Side chains at the interface of a minibinder and a PIN domain

The starting design is a 93-residue minibinder that lays a helix, a strand and nearby loops against a mostly helical face of a PIN domain-containing protein from Thermoprotei. All structures and binding outcomes here are computed, not measured.

Target: MEKSVIVDTYTILAMAYGELTKRGEEVMSGIRSGIYEGVIPSTVVFEFIVHWLRSKIPSLKSIDEARTFLFTYFKVNELTSDDFIESAKIKKEGDEILAKEMNGRRLSIVDSTIIHLAKKLGVGIITGDKDLTLVARKLGVEIIW

Starting design: MELLKDEGDYKIYEDTAPMPGSEDGEMITLDLEVEITDDNVYVKVYEVDADGEETLVYDQVYDRADVPVDEKLVGDLEFLSEVVTALLHEARQ

Predicted complex (target, then binder):
Amino acid sequence: MEKSVIVDTYTILAMAYGELTKRGEEVMSGIRSGIYEGVIPSTVVFEFIVHWLRSKIPSLKSIDEARTFLFTYFKVNELTSDDFIESAKIKKEGDEILAKEMNGRRLSIVDSTIIHLAKKLGVGIITGDKDLTLVARKLGVEIIW
Amino acid sequence: MELLKDEGDYKIYEDTAPMPGSEDGEMITLDLEVEITDDNVYVKVYEVDADGEETLVYDQVYDRADVPVDEKLVGDLEFLSEVVTALLHEARQ
């Protein structure tokens, strides 16, 4: 009935550019209808808006449209300072995991908050991002993709 | 999203989907009327009620360079349908 999933910026951008996979479309449709609760940390809001400011997303003409889109479909989890402290621990672990597997790569601050939130809430992450997927799985977080 | 009419540079698409958060199955139907020119793609979005009456609820102009015809256009229209639905939902709260 009500299953929460964490949605990352990669997946929202795929939606915005019409590039979701078939499976991604099914999950996002469930978020729209309320079958799933799509949760985003406020860092994802930040990252999505930065992308919109830098690049064209043809179907979003204003920041107000981008804001309404995000807040209509997703539940924003406002991150506290304690959430950032825990996310920093995740980032350190993630950087170590990626250094072993993918030379020169680091886990982003945003991805660190996504993994932290998933662990905190006991829910999975929908993402097609390979670095996020690798780290999340190593830390025992389910990936839905 | 279904293609209802295709006359080359003039197309009509229709999208029917649940209203956001409508676990009880409330649906919204949007018709997207598309006119493709050399420089622009014009889109008018109509809400279609149960009696088939159309109301213009949104319009937009894409720069043709930003929206290659074919697959990219359909993806942009699918997302536009999501955006317009969100705008209507917000306005009705």

Along the binder's helix, Phe79 sits among target Met15, Ala16, Ile57, Leu60 and Phe69, while the binder's Glu82 pairs with target Arg32. Below, residues belong to the binder unless marked as the target's.

Q: Does phenylalanine in place of both Pro20 and Lys72 make this a weaker binder?

A: Yes, far weaker by prediction. Pro20 rests on target Thr72 and Tyr73, while Lys72 has no steady partner. The variant cannot be placed reliably, perhaps because the loop needs proline's rigidity. The starting design remains the running best.

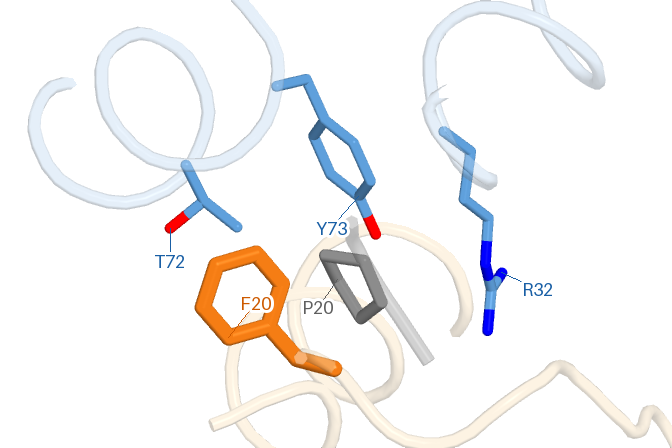
Phenylalanine (orange) in place of Pro20 (gray), overlaid on the earlier pose, with target Arg32, Thr72 and Tyr73 (blue). Only one of the repeated predictions is pictured each time, with dashes for its possible hydrogen bonds; the text goes by what most predictions agree on, which may be fewer bonds.

Q: Do glutamate in place of Thr85 and serine in place of Leu87 weaken the interaction?

A: Yes, the modelled interaction weakens greatly. Thr85 hydrogen-bonds to target Arg32, and Leu87 lies against target Glu65 and Thr68. Serine would cover less surface, but no dependable complex emerges to show which edit matters.

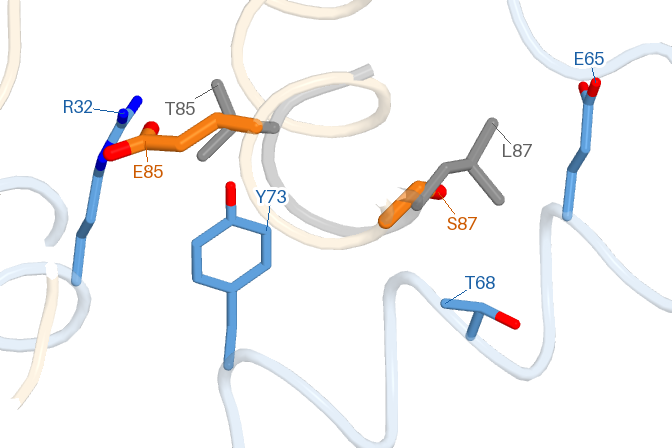
Glu85 and Ser87 overlaid on the earlier pose, with target Arg32, Glu65 and Thr68.

Q: Do glutamate in place of Pro18 and leucine in place of Gly75 compromise binding?

A: Yes, predicted binding suffers badly. Pro18's backbone hydrogen-bonds to target Arg32, and Gly75 grazes target Gly18. Replacing proline and glycine may disturb backbone shape, though the variant's placement is too uncertain to tell.

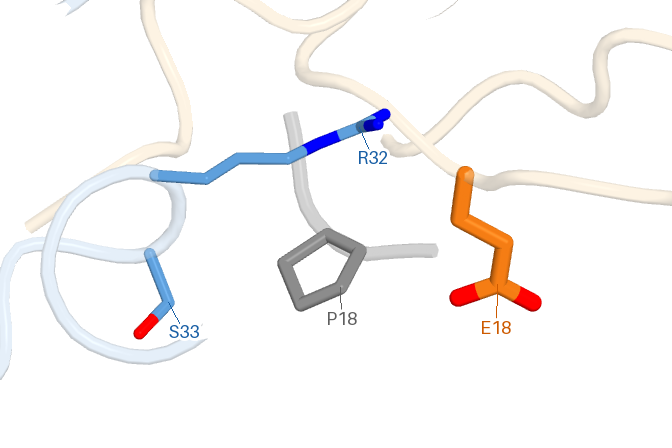
Glu18 overlaid on the earlier pose, with target Arg32 and Ser33.

Q: What would you expect leucine in place of Gly21 to do to binding, if anything?

A: Expect it to weaken sharply. Gly21 makes a backbone-to-backbone hydrogen bond with target Arg32, and the variant finds no convincing fit. The loop may need a conformation that glycine adopts more easily.

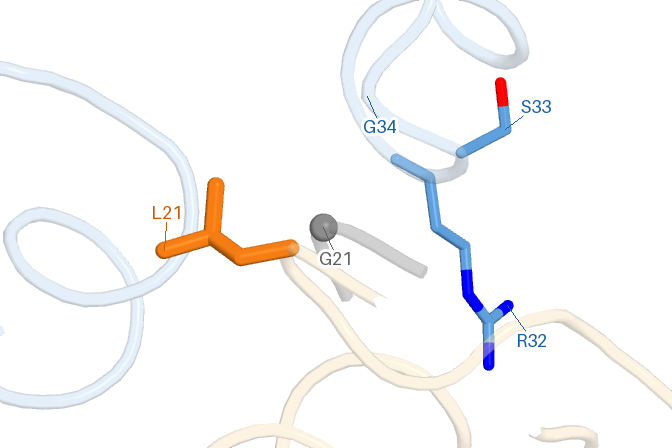
Leucine in place of Gly21, with target Arg32, Ser33 and Gly34.

Q: Does histidine in place of Ala86 make this a weaker binder?

A: Yes, much weaker in the model. Alanine's methyl group tucks against target Thr68, Thr72 and Tyr73. No trustworthy arrangement emerges with histidine, suggesting that its ring crowds this close approach.

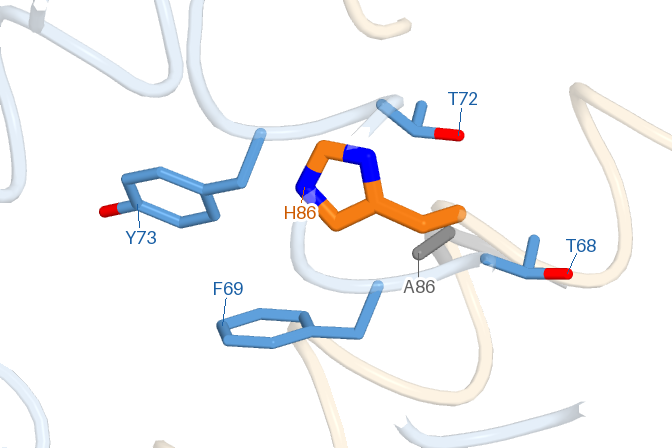
Histidine in place of Ala86, with target Thr68, Thr72 and Tyr73.

Q: Do histidine in place of Ser22 and tyrosine in place of Asp76 weaken the interaction?

A: Yes, the predicted loss is large. Ser22 and Asp76 hydrogen-bond through their backbones to target Ser33 and Ser59, respectively. The variant's position is unresolved, so contacts cannot assign the blame.

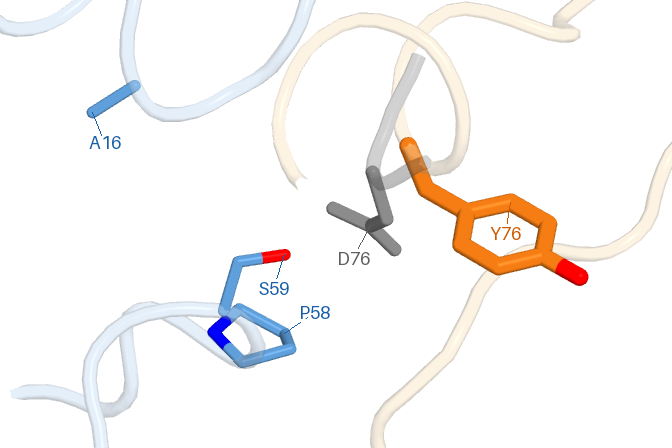
Tyr76 overlaid on the earlier pose, with target Ala16, Pro58 and Ser59.

Q: Do asparagine in place of Phe79 and glycine in place of Leu80 compromise binding?

A: Yes, computed binding is severely compromised. Phe79 fills a hydrophobic patch, and Leu80 touches target Ser59. Both edits remove nonpolar bulk, and glycine can loosen a helix, plausibly explaining why no reliable complex appears.

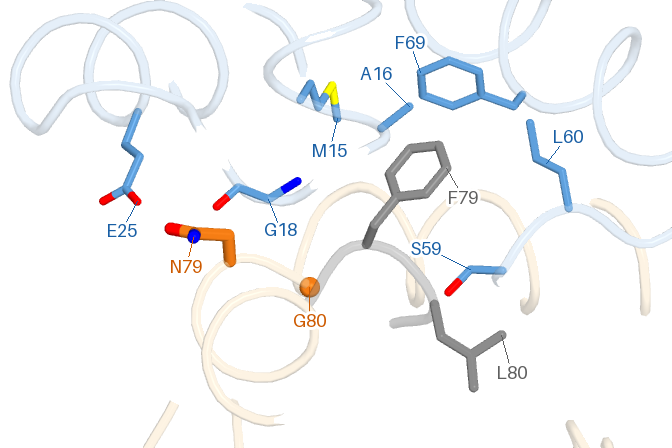
Asn79 and Gly80 overlaid on the earlier pose, with target Met15, Ser59, Leu60 and Phe69.

Q: What would you expect from methionine in place of Glu82 and asparagine in place of Leu87?

A: Little change in predicted binding. Met82 gives up the salt bridge to target Arg32 but reaches target Phe69. Asn87 hydrogen-bonds to target Glu65 but leaves target Thr68. Asp15 and Ser81 pick up target Arg32, while Pro18, Gly21 and Ser22 lose their backbone bonds. Gains and losses seem to cancel, and the starting design stays.

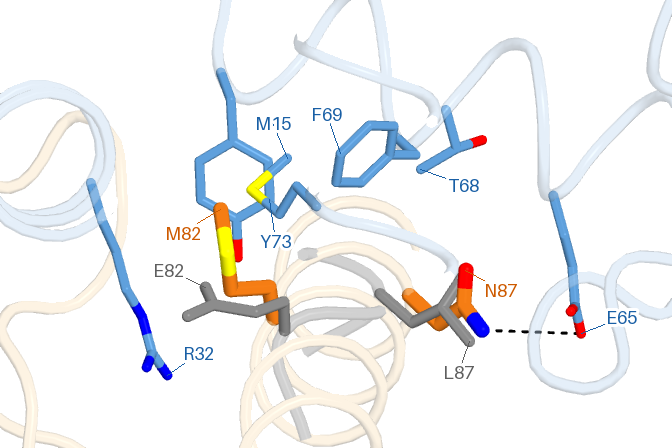
The Met82 and Asn87 edits, with target Arg32, Glu65 and Phe69.

Q: Does aspartate in place of Phe79 make this a weaker binder?

A: Yes, it is predicted to be far weaker. The ring that meets target Met15, Leu60 and Phe69 is gone, and no credible pose remains. Burying a charge there is probably costly, and this lone edit shows that position 79 matters in itself.

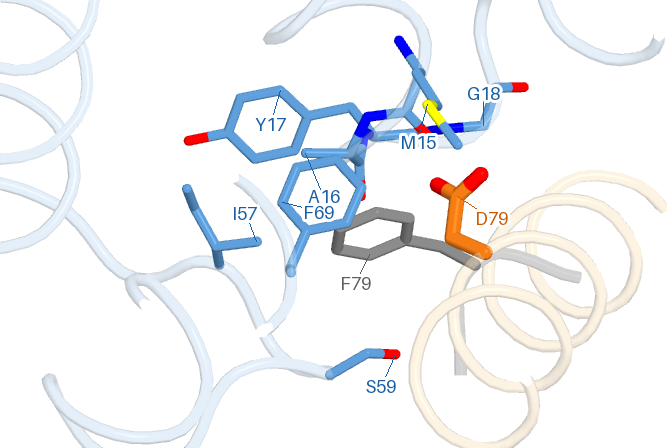
Asp79 overlaid on the earlier pose, with target Met15, Ala16 and Phe69.

Q: Do aspartate in place of Pro20 and glutamine in place of Asp66 weaken the interaction?

A: Yes, greatly, according to the model. Position 20 leaves target Thr72 and Tyr73, and position 66 loses its salt bridge to target Lys56. Neither finds a steady new partner. The binder shifts, and Pro18 and Gly21 lose their backbone bonds to target Arg32.

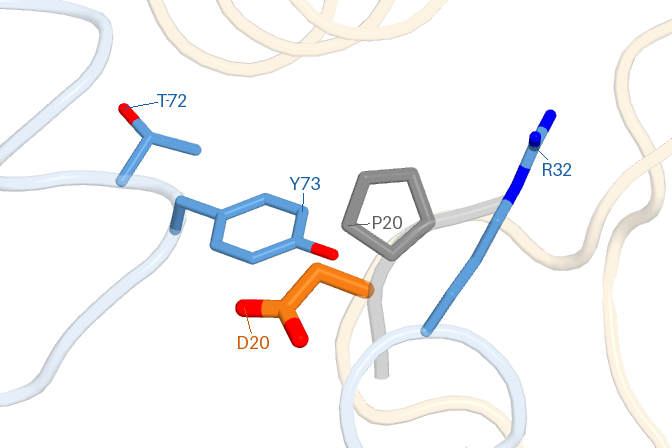
Aspartate in place of Pro20, with target Arg32, Thr72 and Tyr73.

Q: Do histidine in place of Lys72 and tyrosine in place of Glu90 compromise binding?

A: Yes, predicted binding falls steeply. Lys72 has no lasting contact and Glu90 merely leans on target Thr68, yet the variant has no dependable placement. These contacts do not explain the loss.

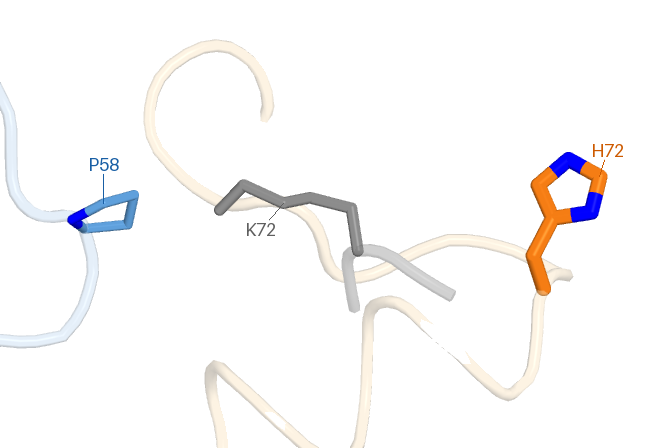
His72 overlaid on the earlier pose, with target Pro58.

Q: What would you expect from arginine in place of Tyr58 and phenylalanine in place of Glu82?

A: Stronger predicted binding. Tyr58's hydrogen bond to target Glu65 becomes a salt bridge, and Arg58 also bonds to the backbone of target Ser59. Phe82 adds target Phe69 to its contacts with target Met15, Arg32 and Tyr73, a largely nonpolar site that plausibly suits a ring. Asp15 takes over the salt bridge to target Arg32, though Pro18, Gly21 and Ser22 lose their backbone bonds. Both edits enter the running best, their contributions unseparated.

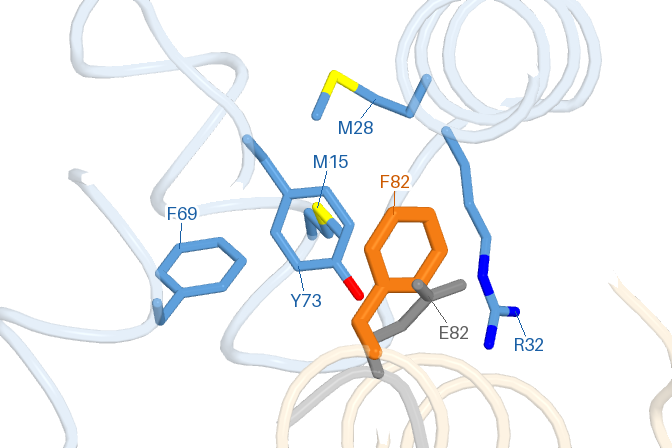
Phenylalanine in place of Glu82, with target Met15, Arg32, Phe69 and Tyr73.

Q: Does tryptophan in place of Asp76 make this a weaker binder?

A: No, a stronger one by prediction. In the running best, Asp76 only skims the target, whereas the broad indole lies against target Tyr17 and Ser59, probably burying more surface. Arg58 also loses its close approach to the like-charged target Lys61. Trp76 is kept. The earlier loss with Tyr76 may therefore reflect His22 or the different background more than aromatic bulk.

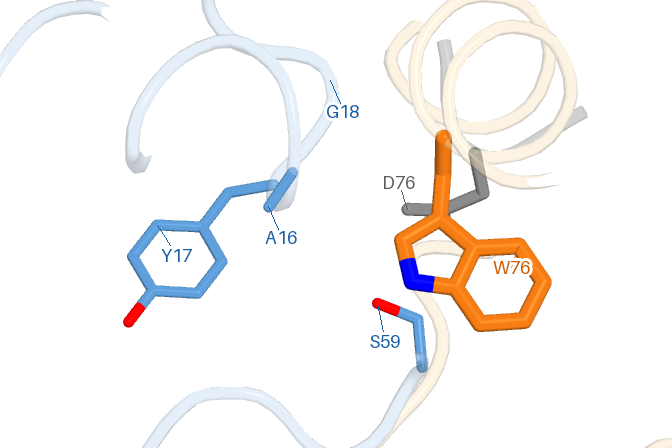
Tryptophan in place of Asp76, with target Tyr17 and Ser59.

Q: Do isoleucine in place of Asp66 and tyrosine in place of Phe82 weaken the interaction?

A: No, the modelled interaction is essentially unaffected. Ile66 touches target Pro58, as Asp66 now does. Tyr82 keeps the ring's contacts and hydrogen-bonds to the backbone of target Met28, but Ser81 and Thr85 lose bonds to target Arg32, perhaps offsetting that. Neither edit is kept.

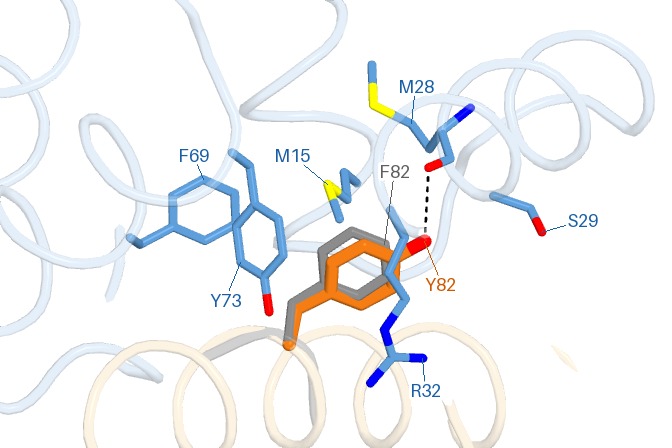
Tyrosine in place of Phe82, with target Met28, Arg32 and Tyr73.

Q: Do tryptophan in place of Glu78 and lysine in place of Glu90 compromise binding?

A: They don't; they strengthen predicted binding. Glu78 has no steady partner, but Trp78 spreads across target Met15, Glu25, Met28, Ser29 and Arg32. Lys90 trades a hydrogen bond to target Thr68 for a salt bridge to target Asp64, albeit near the positive target Arg67. Together the gains apparently outweigh the bonds that Ser81 and Thr85 lose to target Arg32. Both edits join the running best.

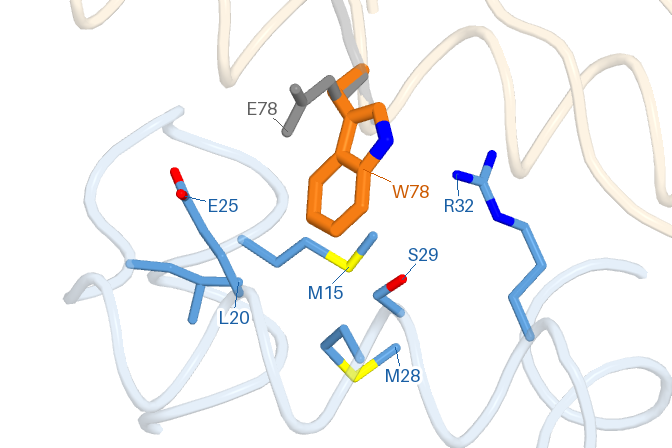
Tryptophan in place of Glu78, with target Met15, Glu25, Met28 and Arg32.

Q: What would you expect from leucine in place of Trp78 and histidine in place of Ala86?

A: Much weaker predicted binding. Leu78 only brushes target Arg32, giving up tryptophan's broad coverage. His86 gains hydrogen bonds to target Thr68 and Thr72, but Val61 and Tyr62 lose theirs to target Lys61 and Ser59. Histidine, already harmful alone, may wedge the binder away. Both edits are dropped.

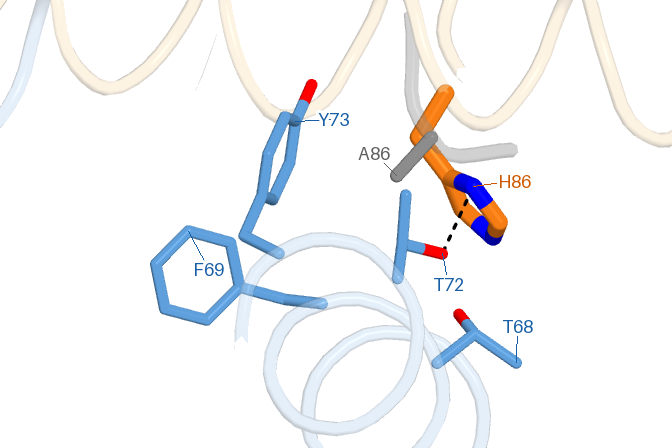
Histidine in place of Ala86, with target Thr68, Thr72 and Tyr73.

The best design overall carries Arg58, Trp76, Trp78, Phe82 and Lys90. Its interface is confidently modelled, and it is predicted to bind far better than the start.

Final design: MELLKDEGDYKIYEDTAPMPGSEDGEMITLDLEVEITDDNVYVKVYEVDADGEETLVRDQVYDRADVPVDEKLVGWLWFLSFVVTALLHKARQ

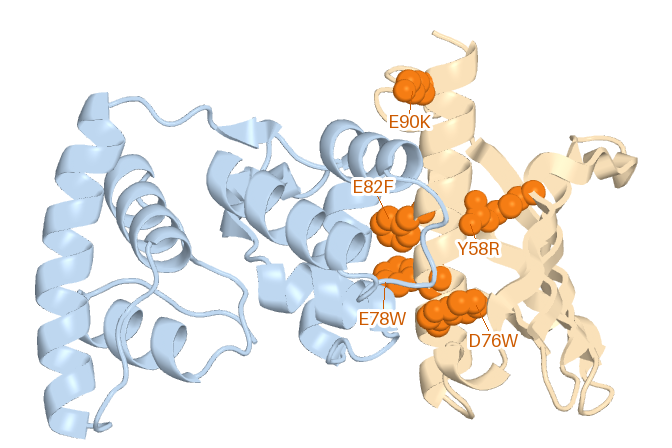
The final complex, target pale blue and binder pale orange, with side chains that differ from the start as orange spheres.

Against this target, the predictions favor a helix rich in aromatic side chains: Phe79 and a ring at 82 against target Met15 and Phe69, Trp76 against target Tyr17, and Trp78 beside target Met28. Around that core, they favor positive residues at 58 and 90 facing target Glu65 and Asp64. Of the improvements, only Trp76 is tested alone.

They also favor keeping alanine at 86, glycine at 21 and, less certainly, proline at 20. Avoid small polar or acidic residues at 79 and a bulky ring at 86, and do not count on a new hydrogen bond to help when it costs contacts elsewhere.